# Tuning a minibinder against an E. coli DUF4145 protein

The target is a DUF4145 domain-containing protein from Escherichia coli, and the sequence used here may represent just one domain of it. Its binding site is largely helical, bringing together residues near the N-terminus and a stretch toward the C-terminus. The surface mixes hydrophobic side chains with charged and polar ones.

Target sequence: MVILCRRVLDISTKKLLGDEAGKESLSQRIQMIYKKGLITEQMKEWAHIVRIDANKAVHTDEVFTPIEASQILSFTEMFLVYAFTLPAMVAARREQKRSDTASI

Starting binder, 87 residues: SEKEEIKRYFAEQEEAGIREMVEVARKHGIDAEESDFLAVTNSEAKTRKLDELLEKFKAKGLPEKAADEIVAIFIAIYPAIQYRLAN

All structures here are predicted, and every verdict on binding is computed from their interfaces rather than measured.

The starting binder meets the target with three helices. Helix 1 lies against target Ala88, Met89 and Ala92, helix 3 against Met1, Leu4, Leu73 and Glu77, and helix 4 runs from Arg7 and Ile11 across to Phe84 and Met89. Each mutant is compared with the parent sequence, meaning the best design so far, and all changes are made in the binder.

## Helix 3 and outlying charges

Asp51Phe/Glu64Lys is expected to weaken the complex with the target. In the parent, Asp51 on helix 3 hydrogen-bonds to the backbone of target Met1 and rests against Met1 and Leu4, while Glu64 on helix 4 forms a salt bridge with target Arg7. Phenylalanine cannot make that hydrogen bond, and lysine would bring a positive charge toward the arginine. Either could hurt, but the mutant has no reliable pose in which to check. The parent sequence stays.

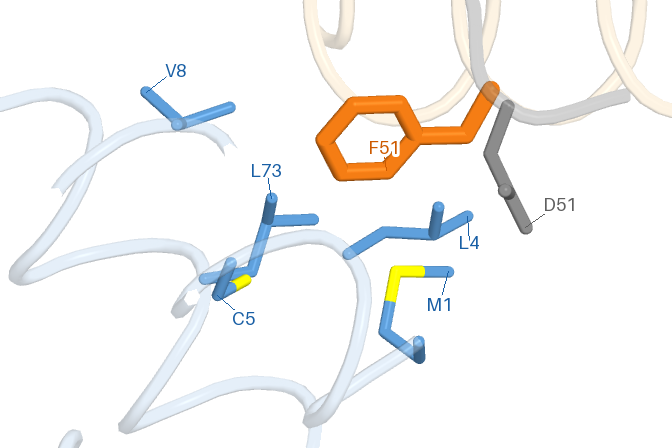
Asp51Phe near target Met1, Leu4, Cys5, Val8 and Leu73, with the old side chain in gray, the new one in orange and target residues in blue. The close-ups each come from a single predicted structure, whose polar contacts are dashed; the text goes by what most predictions agree on, which may be fewer bonds.

For Glu5Lys/Thr47Ser, the prediction is a loss of affinity. Glu5 on helix 1 touches target Gln96 and sits near the like-charged Asp100, so lysine looks reasonable there. Thr47 on helix 3 contacts target Leu4, Leu73 and Glu77, and hydrogen-bonds to Glu77 through both backbone and side chain. Serine keeps the hydroxyl but lacks the methyl group, which may cost packing. With the complex too uncertain to interpret, neither change can be singled out, and both are dropped.

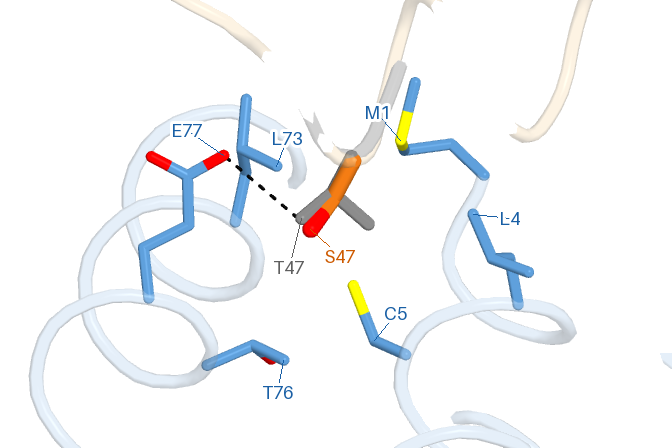
Thr47Ser among target Leu4, Leu73, Thr76 and Glu77.

Applied to this binder, Thr47Leu is predicted to be highly beneficial for binding. Leucine gives up the side-chain hydrogen bond to target Glu77 and the contact with Leu4. It keeps the backbone hydrogen bond and lies against Leu73, Thr76 and Glu77. The likely lesson is that a larger nonpolar side chain covers this patch better, which outweighs the lost hydroxyl. This mutant becomes the parent sequence.

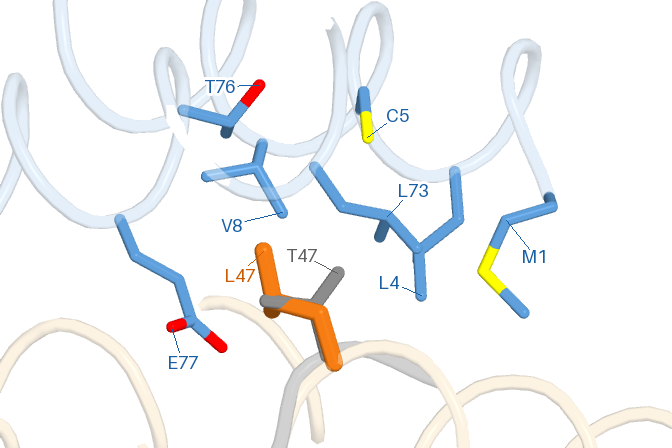
Thr47Leu with target Leu4, Leu73, Thr76 and Glu77 around it.

Leu47Arg is expected to weaken the complex severely. Arginine might seem a natural partner for target Glu77, but it replaces the leucine that covers Leu73 and Thr76, and no dependable binding pose emerges. Taking a charged group out of water is costly, and a nearby acid apparently does not repay that cost here. Leu47 stays.

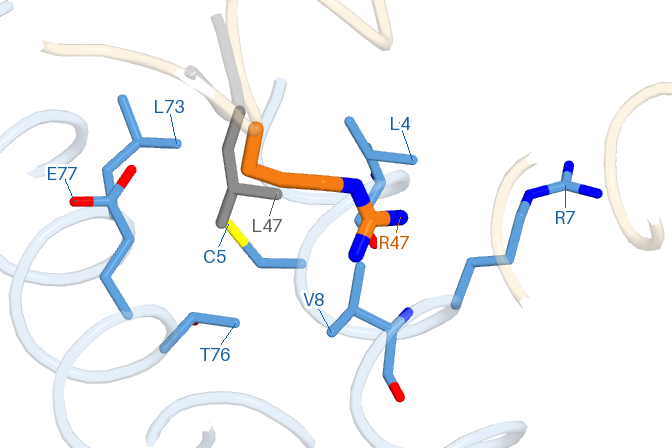
Leu47Arg laid onto the parent's pose, near target Leu4, Leu73, Thr76 and Glu77.

## Across helices 1, 3 and 4

Phe10Val is flagged for a predicted drop in affinity. In the parent, Phe10 reaches from helix 1 to target Ala88 and Ala92, whereas valine makes no consistent contact with the target. Binder Glu5 also loses a hydrogen bond to target Gln96, and binder Tyr83 loses touch with Met89. Alanines offer a low, nonpolar surface, and it probably takes a large side chain to reach them. Phe10 is kept.

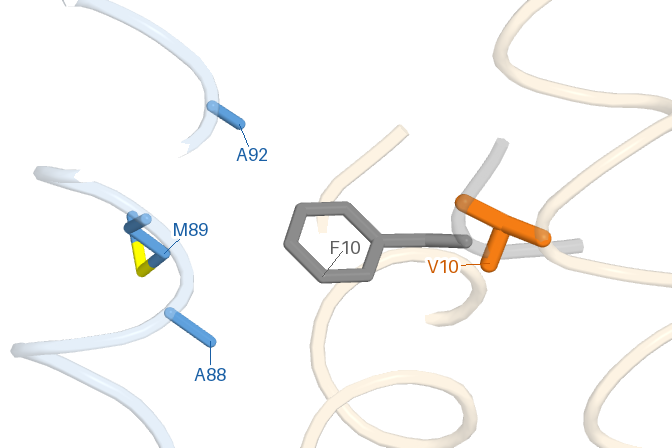
Phe10Val opposite target Ala88, Met89 and Ala92.

Leu50Arg is predicted to be very detrimental to binding. Leu50 on helix 3 only grazes target Leu4, so the loss of that contact hardly explains so large an effect, and the mutant cannot be placed on the target with confidence. Arginine may bring charge into a nonpolar spot, or it may disturb the binder's own packing. The change is discarded.

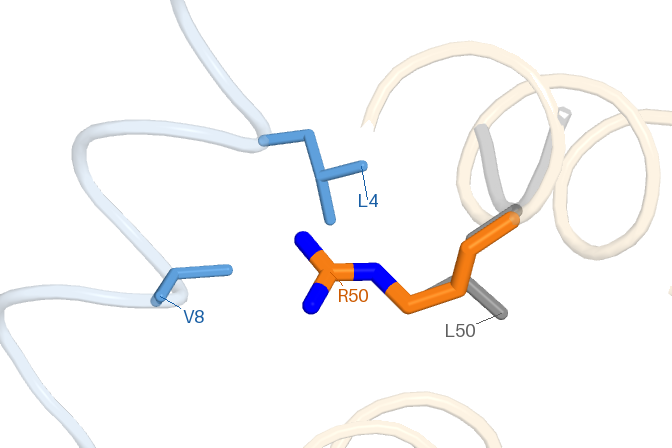
Leu50Arg laid onto the parent's pose, beside target Leu4 and Val8.

Asp51Met/Ile75Leu is expected to weaken the complex greatly. Methionine removes the carboxylate with which Asp51 bonds to the backbone of target Met1. Leucine reshapes Ile75 on helix 4, which nestles among target Val8, Ile11, Ser12, Lys15, Leu80 and Phe84. The pair alters separate parts of the interface and leaves no trustworthy pose, so this mutant alone cannot show which matters more. The parent is retained.

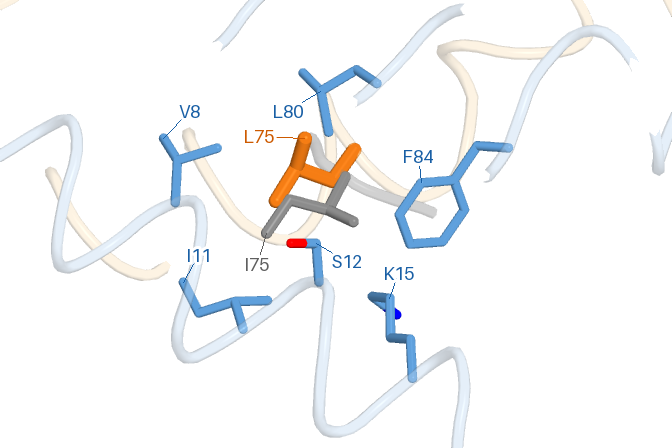
Ile75Leu amid target Val8, Ile11, Ser12, Lys15, Leu80 and Phe84.

Asp68Thr registers as essentially no change in predicted affinity. On helix 4, the aspartate's salt bridge with target Arg7 gives way to threonine packing against Ile11. Elsewhere, binder Ile6 picks up target Gln96, while binder Ile75 loses Ser12. These gains and losses may cancel, and the salt bridge appears replaceable. With no clear advantage, the change is not carried forward.

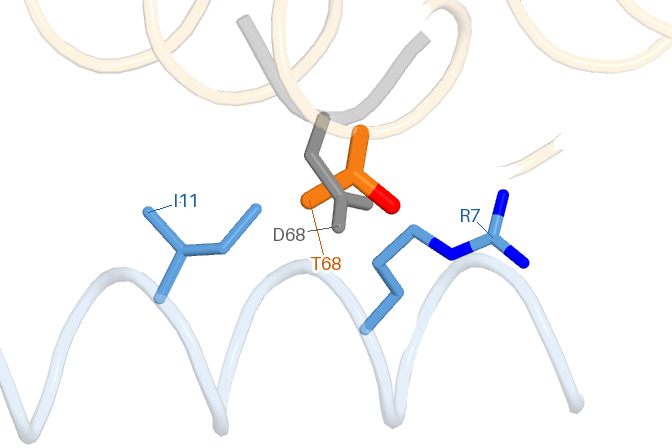
Asp68Thr next to target Arg7 and Ile11.

On its own, Asp51Phe is predicted to be detrimental to binding. The ring keeps target Met1 and Leu4 and extends to Cys5, Val8 and Leu73, but the hydrogen bond to the Met1 backbone is gone. Other contacts shift too: binder Leu47 gains target Leu80 and Tyr78 gains Val81, while binder Arg48 loses Met1 and Val71 loses Val8. Touching more of the target is therefore no guarantee of improvement. The aspartate's polar bond seems worth more than the added bulk, and Asp51 stays.

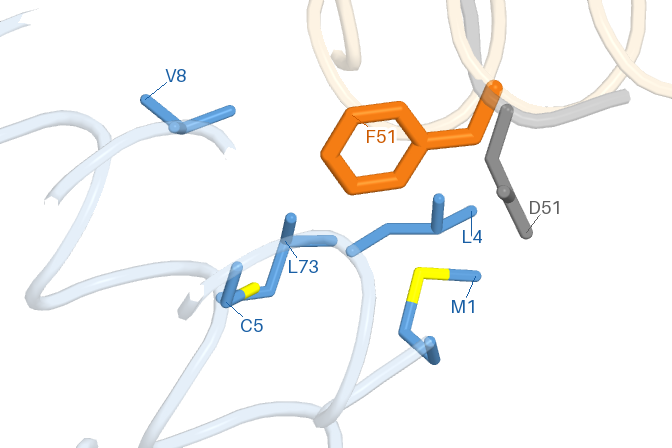
Asp51Phe facing target Met1, Leu4, Cys5, Val8 and Leu73.

Leu47Lys is expected to make the complex much weaker. As with arginine, leucine's fit against target Leu73, Thr76 and Glu77 is exchanged for a long, positive side chain, and the model finds no convincing pose. The agreement between these mutants suggests that the position needs nonpolar packing more than a counter-charge for Glu77. The parent is unchanged.

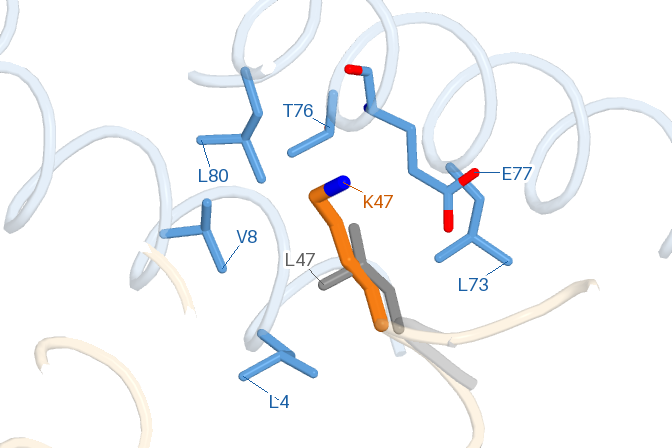
Leu47Lys laid onto the parent's pose, near target Leu73, Thr76, Glu77 and Leu80.

## Helix 4 and the loop before helix 3

For Tyr78Phe, the prediction is about the same affinity. Tyr78 on helix 4 leans on target Leu80. Phenylalanine keeps that contact and adds Val81, while binder Val71 comes into contact with target Arg7. The tyrosine hydroxyl has no hydrogen bond with the target to lose, so the ring is probably the useful part. The parent keeps its tyrosine.

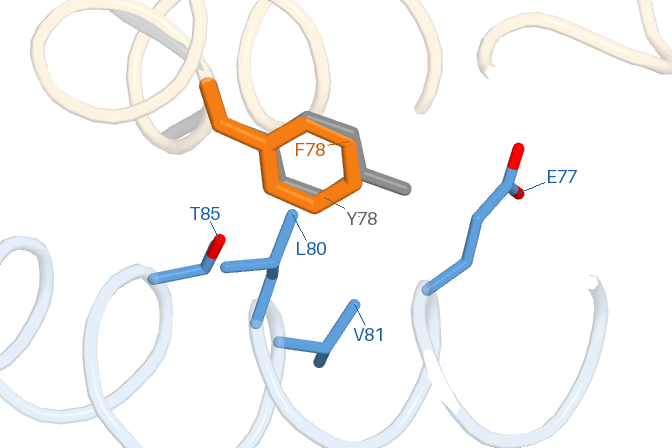
Tyr78Phe near target Glu77, Leu80, Val81 and Thr85.

Ala45Trp is predicted to be neutral for binding. Ala45 sits in a loop and just brushes target Glu77. Tryptophan settles against Leu73 instead, and binder Leu50 makes firmer contact with target Leu4. The contacts do not explain why this brings no benefit, though a ring on a loop may remain largely exposed to water. Ala45 stays.

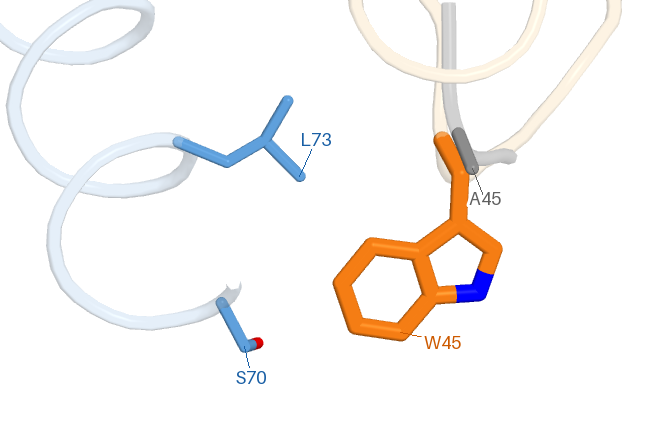
Ala45Trp beside target Ser70 and Leu73.

Val71Ile is expected to strengthen the complex. Valine at this helix 4 position contacts target Val8 and Ile11, and isoleucine preserves both while also reaching Leu4. It keeps valine's branching close to the backbone and adds a single carbon, plausibly filling spare room on a hydrophobic surface without disturbing the existing fit. The mutant becomes the parent sequence, now carrying Leu47 and Ile71.

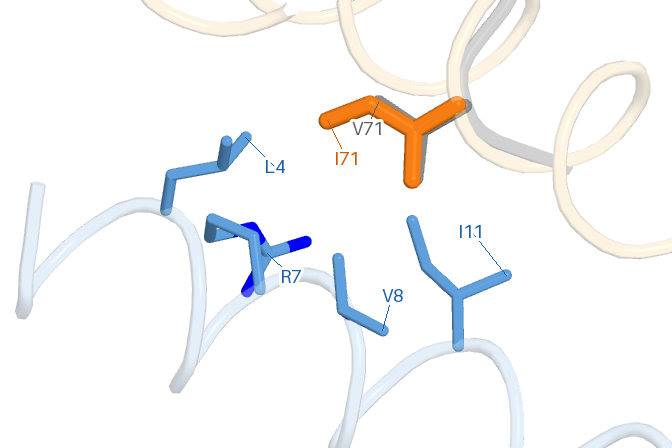
Val71Ile against target Leu4, Arg7, Val8 and Ile11.

## Around target Met1, Lys15 and Gln96

Arg48Lys/Ala72Gly comes out roughly level with the parent in predicted affinity. On helix 3, lysine keeps the arginine's contact with target Met1 but loses its hydrogen bond to Ser70. On helix 4, Ala72 only skims target Ile11 and Lys15, whereas glycine hydrogen-bonds to Lys15 through its backbone. The changes may offset each other, or both may matter little. Neither is adopted.

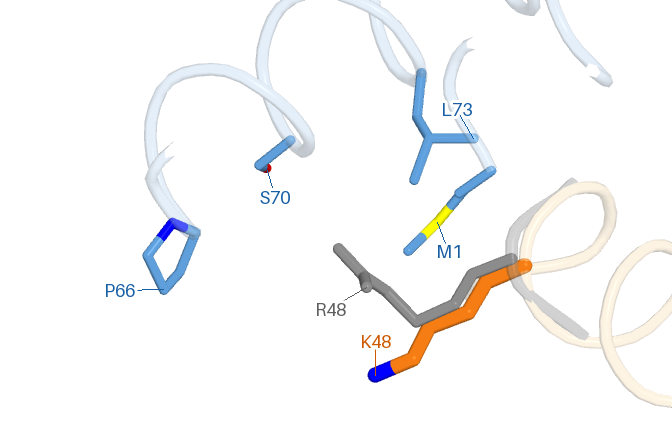
Arg48Lys near target Met1, Pro66, Ser70 and Leu73.

Glu2Ser/Ala72Ser is predicted to be beneficial for binding. Glu2, in the binder's N-terminal loop, rests on target Gln96 close to the negative Asp100. Serine removes that like-charge pairing and retains only a faint contact with Gln96. At position 72, serine replaces alanine's glancing contacts with hydrogen bonds to target Lys15 from both backbone and side chain. Less repulsion and the added hydroxyl bond are both plausible causes, and neither change is tested alone. Both enter the parent sequence.

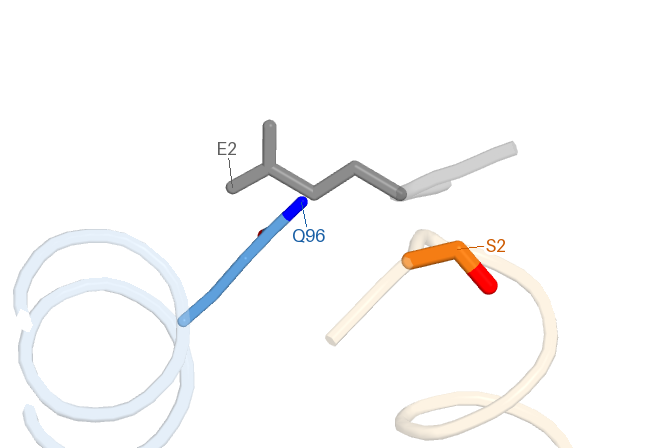
Glu2Ser next to target Gln96.

Ile75Leu, made alone, is expected to weaken the complex. Leucine still meets target Val8, Ile11, Ser12, Lys15 and Leu80, but it no longer reaches Phe84. The two side chains have the same atoms and differ in where they branch, so this pocket appears to select for shape as well as hydrophobicity. Ile75 is retained.

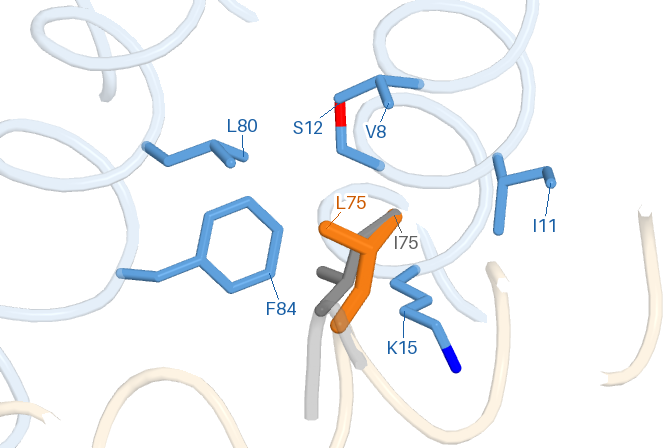
Ile75Leu within the site formed by target Val8, Ile11, Ser12, Lys15, Leu80 and Phe84.

Asp51Met alone is flagged for a predicted loss of affinity. Methionine lies against target Met1 and Leu4 as aspartate does, but lacks the hydrogen bond to the Met1 backbone. Phenylalanine loses the same bond, which strengthens the inference that it is what makes aspartate valuable. Both halves of Asp51Met/Ile75Leu thus fare worse individually, although on a later parent. Asp51 stays.

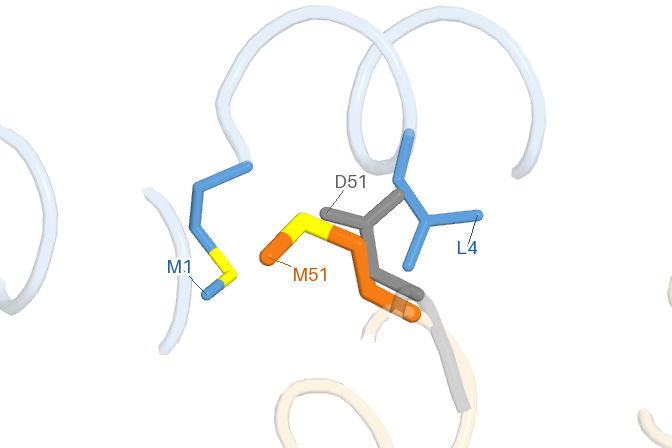
Asp51Met beside target Met1 and Leu4.

## What this target wants from a binder

The best design overall carries Glu2Ser/Thr47Leu/Val71Ile/Ala72Ser. It is predicted to bind far better than the starting binder, and its interface is modelled with confidence.

Final sequence: SSKEEIKRYFAEQEEAGIREMVEVARKHGIDAEESDFLAVTNSEAKLRKLDELLEKFKAKGLPEKAADEIISIFIAIYPAIQYRLAN

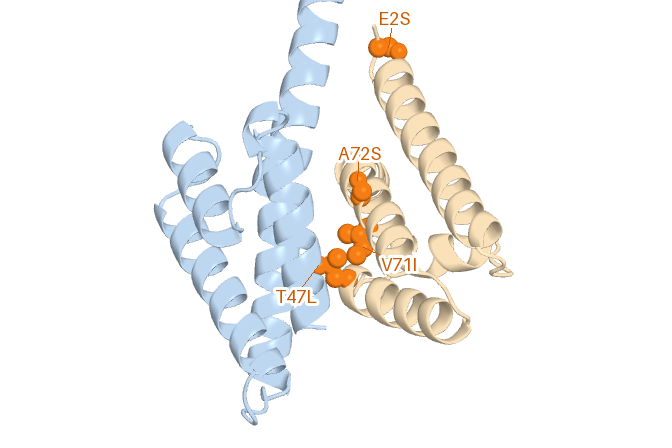
The whole final complex, with the target in pale blue, the binder in pale orange and the side chains that differ from the start as orange spheres.

The predictions favor well-fitted nonpolar side chains at the main packing sites. Binder position 47 does best with leucine against target Leu73, Thr76 and Glu77. On helix 4, isoleucine is preferred at 71, over target Leu4, Val8 and Ile11, and at 75, where it spans from Val8 to Phe84. Helix 1 benefits from the reach of Phe10 toward target Ala92. Binder Pro79, Gln82 and Tyr83 continue the interface along target Phe84 to Met89, although their importance is untested.

Among polar contacts, the predictions favor keeping binder Asp51 bonded to the backbone of target Met1. They also favor serines at 2 and 72 as a pair, which removes an acid near target Asp100 and offers a hydroxyl to Lys15. Binder positions 45, 68 and 78 tolerate the replacements tried without gaining from them.

The changes to avoid, on these predictions, are a positive charge at 47 or 50, a hydrophobic replacement for Asp51, a small side chain such as valine at 10, and leucine in place of Ile75.